# Mutating a minibinder against a bacterial glyoxalase

The target is a bacterial glyoxalase: MVSRMAIVALDHVQVSITPGGEDAARRFYGEVLGMPEVPKPATLAGRGGVWFACGAQQLHCGVEDQVAPSRRHPALRTDDLEALRARLTAAGFPIRTDAELPGYRRFYTEDPFGNRLECIEKIEDPEPS

The starting binder has 90 residues: MDLLERVVSRSFGSAEEFVRKLFSLLRSPAGADVAASIEREFVQDVFDKAAASKSEEELKELARKYPYVLYASYERLEYSARKRAEAARQ

The two are predicted to dock like this:
């Protein structure tokens, strides 16, 4: 018996931010979404960008000259989707719906750079009808 | 303190200072550079409205609706302006 899985977990995801956008990313991911900043390794300190904790994983904002539109996105788990919806709406961000994903409630939004984000809450205790 | 003030207060002395500097950058060559680099989506709609604002008062009203996007736009514009200044010295 020698079997090992090739991939064992999601470690982190990266989204693109524009040059000089680290403070805007901190205001959005850190303050609006409540994701604590984590320090980058010293060997990468000169590259720009900013990293955030996301549960046991991380979200990395990497600098690119352009942020192209795409349907690609991370899905970010929240334990209170309606409070998050209200916070995003008050901050001027769009709330967009899509087809139902059974077992979840969700919506899409964009960050200040135009990255598509899915915000999702798991339905843990459905009421019997 | 309103949301625009909270968003900009660590980097600017007031919302009026932020809006004044943003208004100026939107009309500089950096404004055209940044406009050409944006795709047509939510961020572009907000940026285009900001660039079309006729006065600082009009821009301030827009910034109250979209303080995070316009703060990010400011940083992008400021970076572009810095790069232009660096290139002009060479």
């Amino acid at each position: 018996m020698v079997s090992r899985m090739a991939i064992v977990a999601l470690d982190h995801v990266q989204v693109s931010i524009t040059p000089g956008g680290e403070d805007a990313a901190r205001r959005f991911y850190g303050e609006v979404l409540g994701m604590p900043e984590v320090p980058k390794p010293a060997t990468l300190a000169g590259r720009g960008g900013v990293w955030f904790a996301c549960g046991a994983q991380q979200l990395h904002c990497g600098v690119e000259d352009q942020v192209a539109p795409s349907r690609r996105h991370p899905a970010l788990r929240t334990d209170d989707l309606e409070a998050l919806r209200a916070r995003l709406t008050a901050a001027g961000f769009p709330i967009r719906t899509d087809a139902e994903l059974p077992g979840y409630r969700r919506f899409y939004t964009e960050d200040p750079f135009g990255n598509r984000l899915e915000c999702i809450e798991k339905i843990e205790d459905p009421e019997p009808s | 303190m309103d949301l625009l003030e909270r968003v900009v207060s660590r980097s600017f002395g007031s919302a009026e200072e932020f809006v004044r500097k943003l208004f100026s950058l939107l009309r500089s060559p950096a404004g055209a550079d940044v406009a050409a680099s944006i795709e047509r989506e939510f961020v572009q709609d907000v940026f285009d409205k900001a660039a079309a604002s006729k006065s600082e008062e009009e821009l301030k009203e827009l910034a109250r609706k979209y303080p995070y996007v316009l703060y990010a736009s400011y940083e992008r514009l400021e970076y572009s302006a810095r790069k232009r200044a660096e290139a002009a010295r060479q």

All structures and outcomes here are computed rather than measured, with each mutation's effect inferred from a predicted interface.

## 1. Glutamate 39 to arginine

Changing the binder's glutamate 39 to arginine reduces predicted binding. Either side chain rests against the target's Pro69 from this loop position. Elsewhere, binder Val43 leaves target Phe113 while binder Ala72 meets target Pro112, so the charge reversal may shift the fit nearby. The starting design remains the parent.

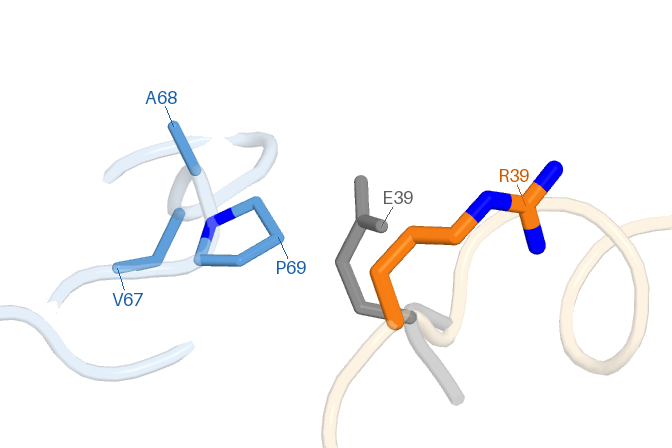
Binder glutamate 39 (gray) to arginine (orange), with target Val67, Ala68 and Pro69 in blue. The close-ups each come from a single predicted structure, whose polar contacts are dashed; only those that persist from model to model count as bonds in the text.

## 2. Tyrosine 68 to glutamine

Mutating tyrosine 68 to glutamine, in the binder's sixth helix, is predicted to be strongly deleterious. The tyrosine lies against target Arg27, Val32, Ala91 and Phe93, a largely nonpolar patch that a smaller, polar amide probably covers poorly. The mutant cannot be placed reliably on the target, so its contacts are unknown.

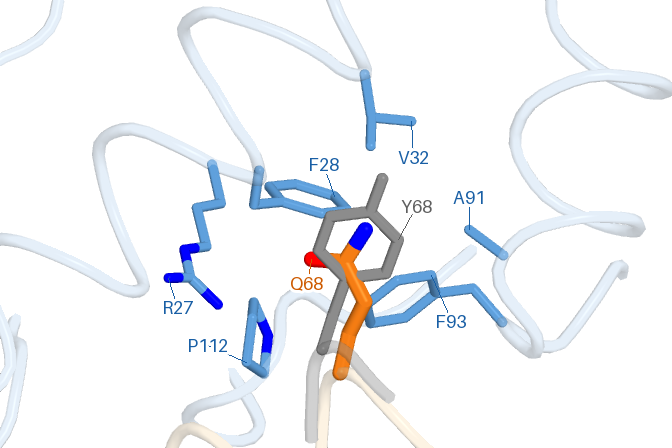
Binder tyrosine 68 to glutamine, with target Arg27, Val32, Ala91 and Phe93.

## 3. Phenylalanine 42 to methionine

The phenylalanine 42 to methionine mutant is predicted to bind more weakly. From the binder's fourth helix, the ring touches target Phe93, Pro94 and Glu110. Methionine keeps Pro94 and Glu110 but misses Phe93, suggesting that a flexible hydrophobic chain cannot replace an aromatic face here.

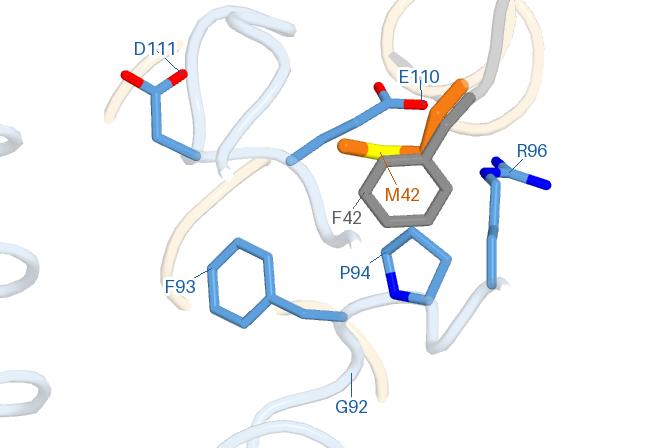
Binder phenylalanine 42 to methionine, with target Phe93, Pro94 and Glu110.

## 4. Tyrosine 71 to phenylalanine

With tyrosine 71 changed to phenylalanine in the binder's sixth helix, predicted binding is improved. Removing the hydroxyl gives up a hydrogen bond to target Arg27, but the ring still covers target Asp23, Ala24 and Arg27. A hydroxyl must shed water to enter an interface, and this hydrogen bond may not repay that cost. The mutant becomes the parent.

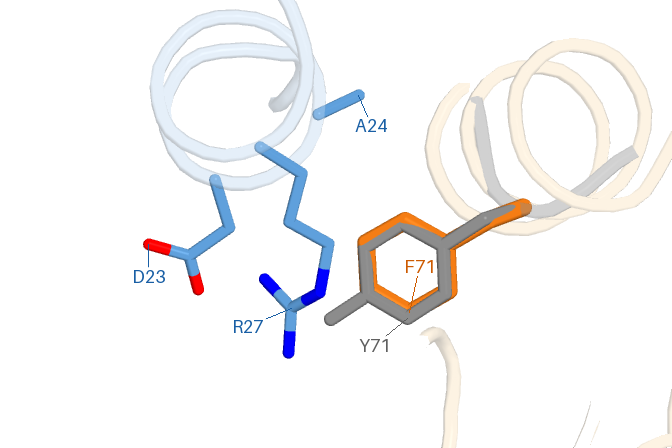
Binder tyrosine 71 to phenylalanine, with target Asp23, Ala24 and Arg27.

## 5. Glutamate 39 to arginine, with Phe71

In the new parent, glutamate 39 to arginine is predicted to be deleterious. The binder's loop touches target Pro69 with either residue, so the contacts do not explain the loss. Glutamate stays.

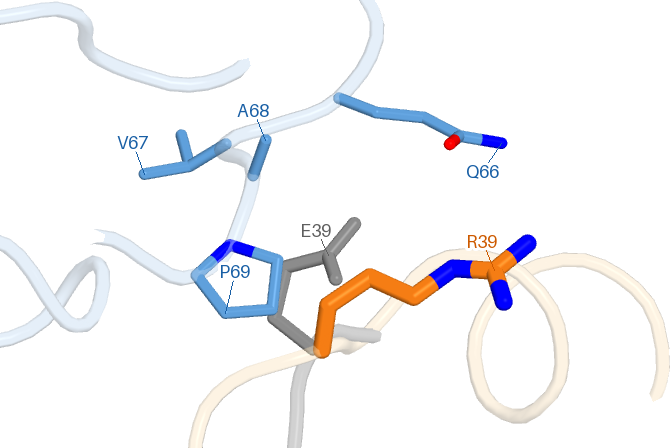
Binder glutamate 39 to arginine, with target Gln66, Val67, Ala68 and Pro69.

## 6. Phenylalanine 42 to tryptophan

Changing phenylalanine 42 to tryptophan greatly improves predicted binding. The indole meets the same target residues, Phe93, Pro94 and Glu110, and probably covers them more fully, which also fits the loss with methionine. Target Gln66 gains a backbone hydrogen bond with binder Ser37 and a contact with binder Glu39. The parent now carries Trp42 and Phe71.

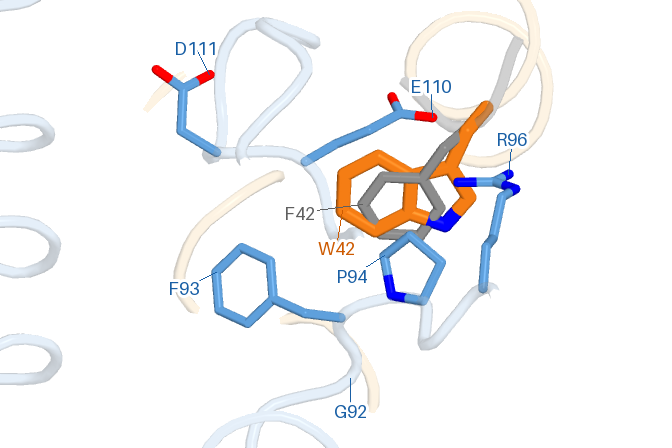
Binder phenylalanine 42 to tryptophan, with target Phe93, Pro94 and Glu110.

## 7. Arginine 10 to asparagine

Arginine 10 to asparagine, in a binder loop, is predicted to be neutral. Arginine forms a salt bridge with target Glu31 but also sits near the positive charge of target Arg27, which asparagine only grazes. Losing an attraction and a repulsion together may roughly cancel out. The parent keeps arginine.

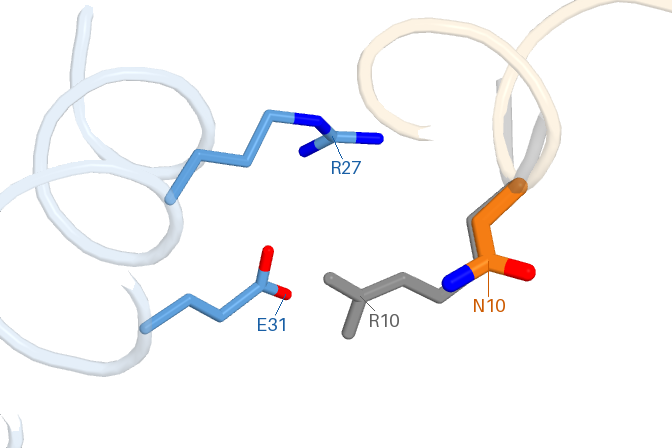
Binder arginine 10 to asparagine, with target Arg27 and Glu31.

## 8. Alanine 36 to serine

Mutating alanine 36 to serine leaves predicted binding essentially unchanged. Neither residue makes lasting contact with the target from this spot in the binder's third helix, so the added hydroxyl seems to have nothing to engage. The mutation is not kept.

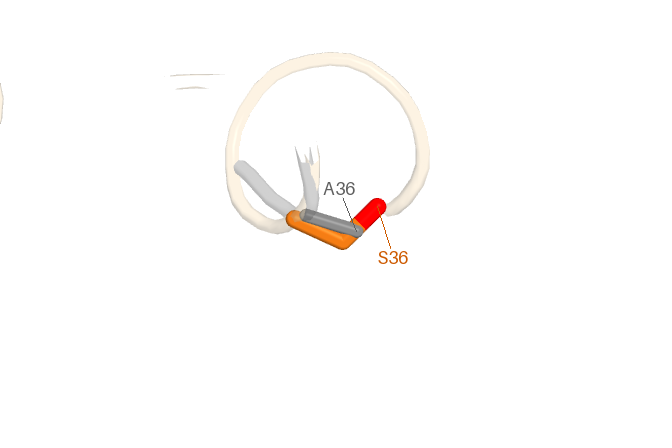
Binder alanine 36 to serine, with no target residue near enough to draw.

## 9. Serine 11 to tyrosine

The serine 11 to tyrosine mutant is predicted to bind much more weakly. In this binder loop, serine hydrogen-bonds to target Arg27, whereas tyrosine leans on target Asp23 and Arg27. New hydrogen bonds link the backbone at binder Arg6 to target Arg27, and binder Arg40 to target Asn115. They apparently cannot compensate for putting a bulky ring where a small polar group fits.

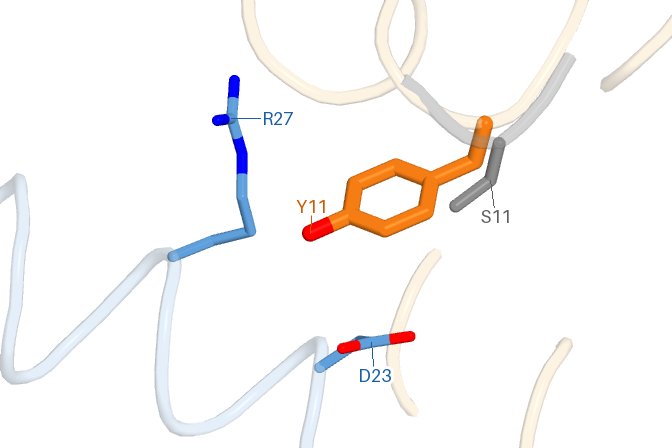
Binder serine 11 to tyrosine, with target Asp23 and Arg27.

## 10. Glutamate 75 to glutamine

After glutamate 75 changes to glutamine in the binder's sixth helix, predicted binding is about the same. Glutamate touches target Gly20 and Asp23 and hydrogen-bonds to the backbone of target Ala24. Glutamine retains only Gly20, while binder Arg10 settles against target Arg27. Relief from the negative charge of Asp23 may offset the lost contacts. The parent stays as it is.

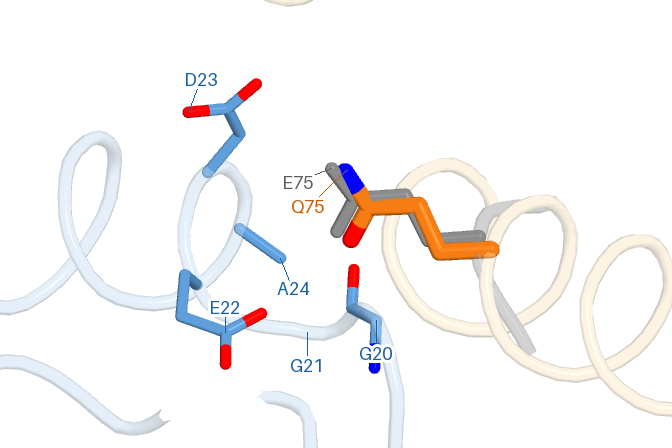
Binder glutamate 75 to glutamine, with target Gly20, Asp23 and Ala24.

## 11. Phenylalanine 71 to valine

Phenylalanine 71 to valine sharply reduces predicted binding. Where the ring spans target Asp23, Ala24 and Arg27, valine reaches only Arg27. Binder Glu75 also leaves target Gly20 and forms a salt bridge with target Arg27. Valine is probably too short to cover this face of the target's helix.

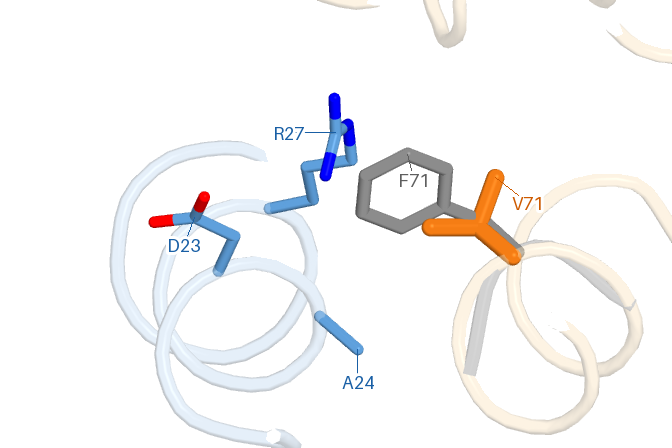
Binder phenylalanine 71 to valine, with target Asp23, Ala24 and Arg27.

## 12. Phenylalanine 71 to isoleucine

Changing phenylalanine 71 to isoleucine is predicted to be highly deleterious. Isoleucine reaches target Ala24 and Arg27 but misses Asp23, and binder Glu75 shifts its packing from target Gly20 to Ala24. A branched aliphatic chain seems a poor substitute for the flat ring.

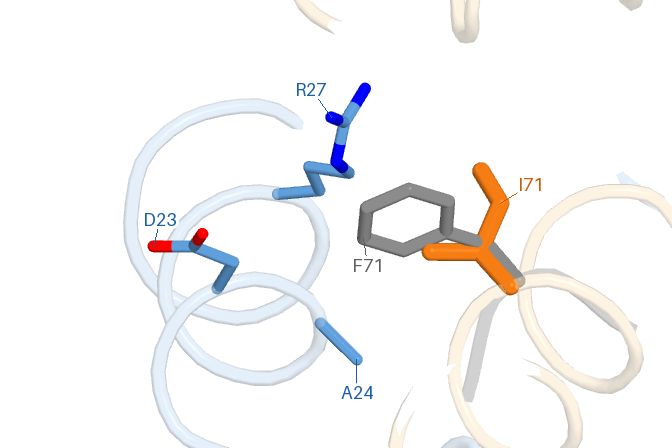
Binder phenylalanine 71 to isoleucine, with target Asp23, Ala24 and Arg27.

## 13. Valine 43 to tryptophan

With valine 43 mutated to tryptophan in the binder's fourth helix, predicted binding is greatly reduced. Valine touches target Phe113. Tryptophan instead meets target Phe93, Pro94 and Pro112 and hydrogen-bonds to the backbone of target Asp111. Meanwhile, binder Glu39 loses its packing against target Gln66 and Pro69, as does binder Arg40 against target Val67. The large ring may gain its contacts by displacing the neighboring binder loop.

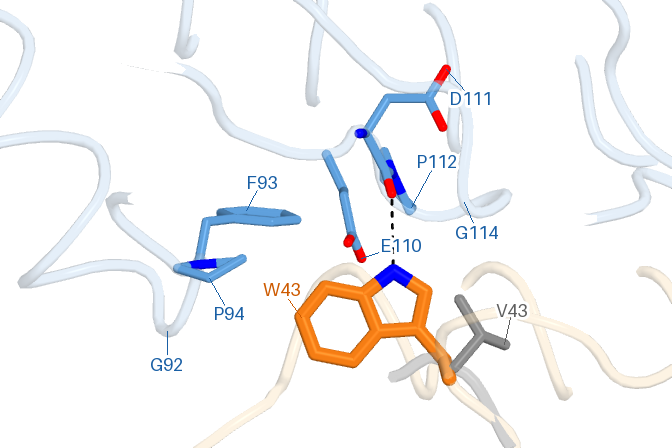
Binder valine 43 to tryptophan, with target Phe93, Pro94, Asp111 and Pro112.

## 14. Phenylalanine 71 to tryptophan

The phenylalanine 71 to tryptophan mutant is predicted to bind far more weakly. Tryptophan keeps target Ala24 and Arg27 but, like valine and isoleucine, loses Asp23. This site appears to need the shape of a single six-membered ring, since both smaller and larger side chains fare badly.

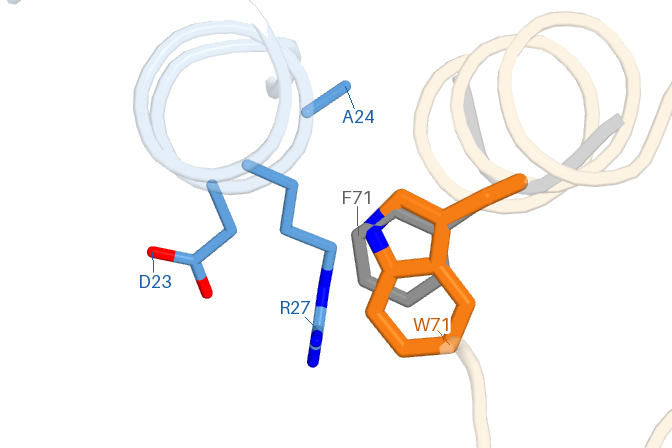
Binder phenylalanine 71 to tryptophan, with target Asp23, Ala24 and Arg27.

## 15. Valine 7 to phenylalanine

Valine 7 to phenylalanine, in the binder's first helix, causes a large drop in predicted binding. The backbone hydrogen bond to target Arg27 survives, and the ring adds packing against that residue. However, binder Leu3 parts from target Ala91, binder Ser37 loses its hydrogen bond to target Gln66, and binder Arg40 no longer rests on target Val67. Such scattered losses suggest that the added bulk shifts the whole binder.

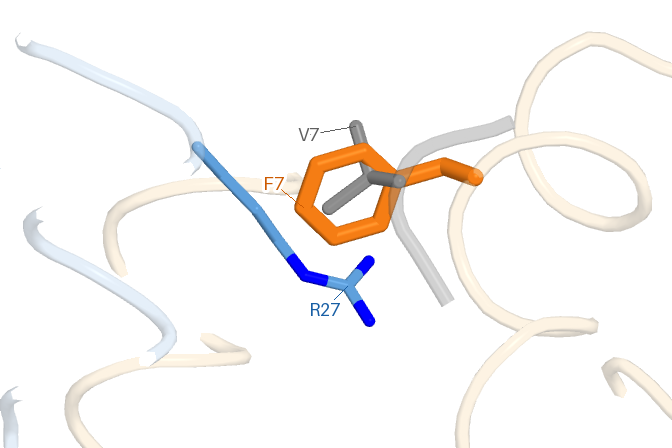
Binder valine 7 to phenylalanine, with target Arg27.

## 16. Alanine 72 to tryptophan

Mutating alanine 72 to tryptophan, in the binder's sixth helix, is predicted to be strongly deleterious. Alanine touches target Phe113. Tryptophan keeps that contact, adds target Ala24 and Pro112, and hydrogen-bonds to target Thr18. Yet binder Ser37, Glu39 and Arg40 lose contacts with target Gln66 and Val67, so the indole may act as a wedge where a methyl group fits well.

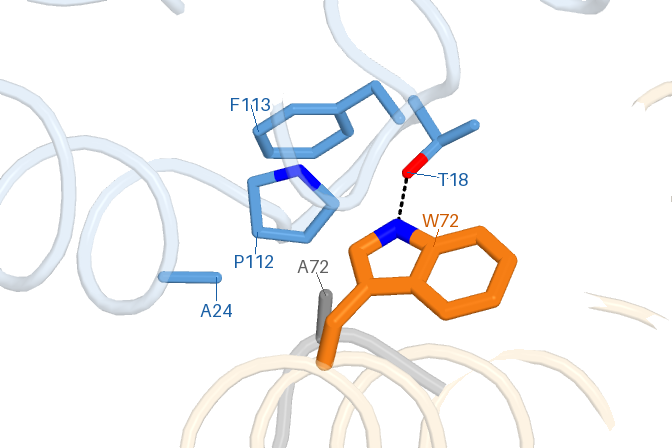
Binder alanine 72 to tryptophan, with target Thr18, Ala24, Pro112 and Phe113.

## 17. Glutamate 39 to histidine

Changing glutamate 39 to histidine reduces predicted binding. In this parent, glutamate hydrogen-bonds to target Gln66 and lies along Gln66, Ala68 and Pro69. Histidine preserves these contacts except for Ala68, and binder Ser37 loses its backbone hydrogen bond to target Gln66. Taken with the arginine mutants, this suggests that glutamate's shape or charge better suits the target loop.

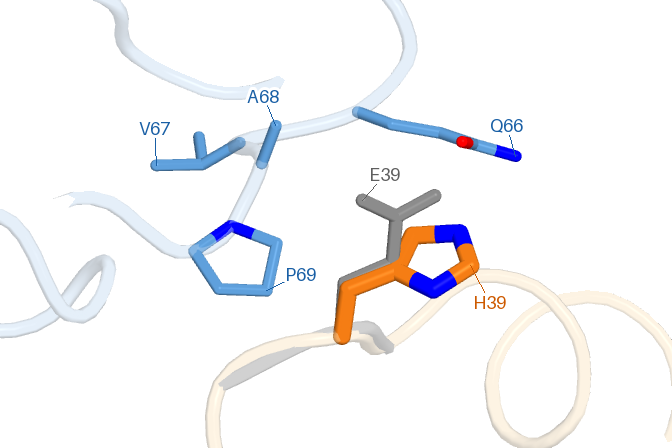
Binder glutamate 39 to histidine, with target Gln66, Ala68 and Pro69.

## 18. Arginine 40 to serine

The arginine 40 to serine mutant is predicted to bind more tightly. From its binder loop, arginine hydrogen-bonds to the backbone of target Val67, Ala68 and Gly114 and presses against those residues and Pro69. Serine trades all this for a hydrogen bond to target Glu110, and binder Val43 leaves target Phe113. A short side chain may fit with less strain and lose less freedom on binding. Ser40 is carried forward into the parent.

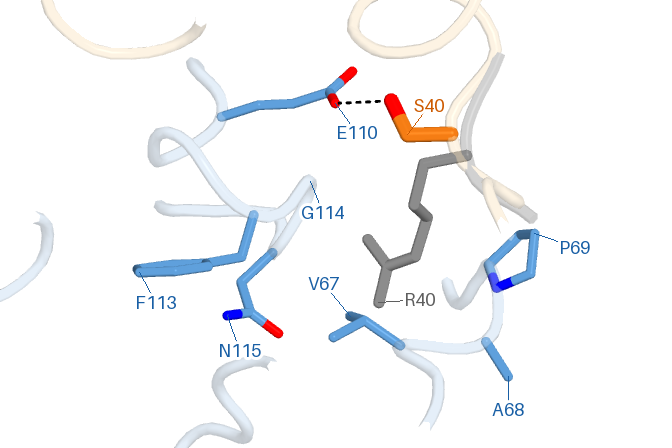
Binder arginine 40 to serine, with target Val67, Ala68, Pro69, Glu110 and Gly114.

## 19. Valine 69 to phenylalanine

Valine 69 to phenylalanine, in the binder's sixth helix, is predicted to be deleterious. Both side chains touch target Pro112, and binder Ser37 gains packing against target Gln66. The ring finds no new partner, but the contacts give no clear reason for the loss. Valine is retained.

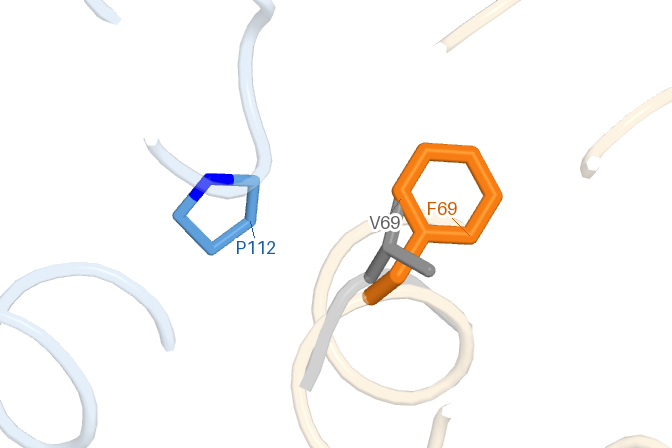
Binder valine 69 to phenylalanine, with target Pro112.

## The final design

The best design combines tyrosine 71 to phenylalanine, phenylalanine 42 to tryptophan and arginine 40 to serine. It is predicted to bind much more tightly than the starting binder, and its interface is modelled with confidence.

Final sequence: MDLLERVVSRSFGSAEEFVRKLFSLLRSPAGADVAASIESEWVQDVFDKAAASKSEEELKELARKYPYVLFASYERLEYSARKRAEAARQ

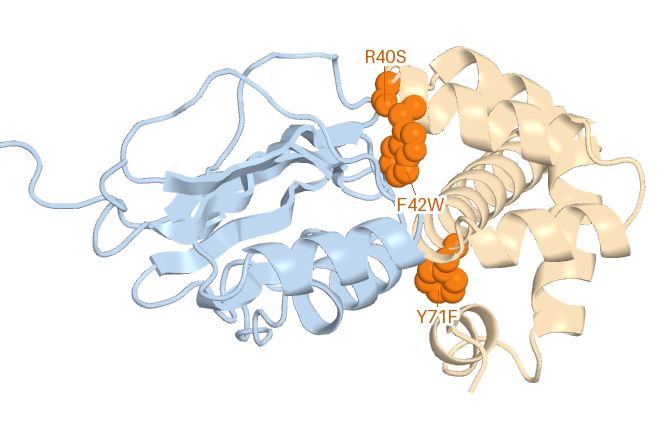
The final complex, with the target in pale blue, the binder in pale orange and the mutated side chains as orange spheres.

## What this target wants from a binder

The predictions favor an interface built on aromatic side chains, each sized to its site. Binder position 42 does best with tryptophan against target Phe93, Pro94 and Glu110. Position 71 prefers phenylalanine across target Asp23, Ala24 and Arg27, and position 68 strongly prefers tyrosine to glutamine beside target Val32, Ala91 and Phe93.

Around these rings, the favored binder residues are polar: Ser11 for target Arg27, Ser40 for target Glu110, and Glu39 along the target loop from Gln66 to Pro69. Binder positions 10, 36 and 75 tolerate the substitutions tried, with no predicted gain.

The changes to avoid are non-aromatic residues at binder positions 42, 68 and 71, tryptophan at 71, arginine or histidine at 39, and large rings in place of Val7, Ser11, Val43, Val69 or Ala72. Such rings often add local contacts while others disappear, and predicted binding falls in every case.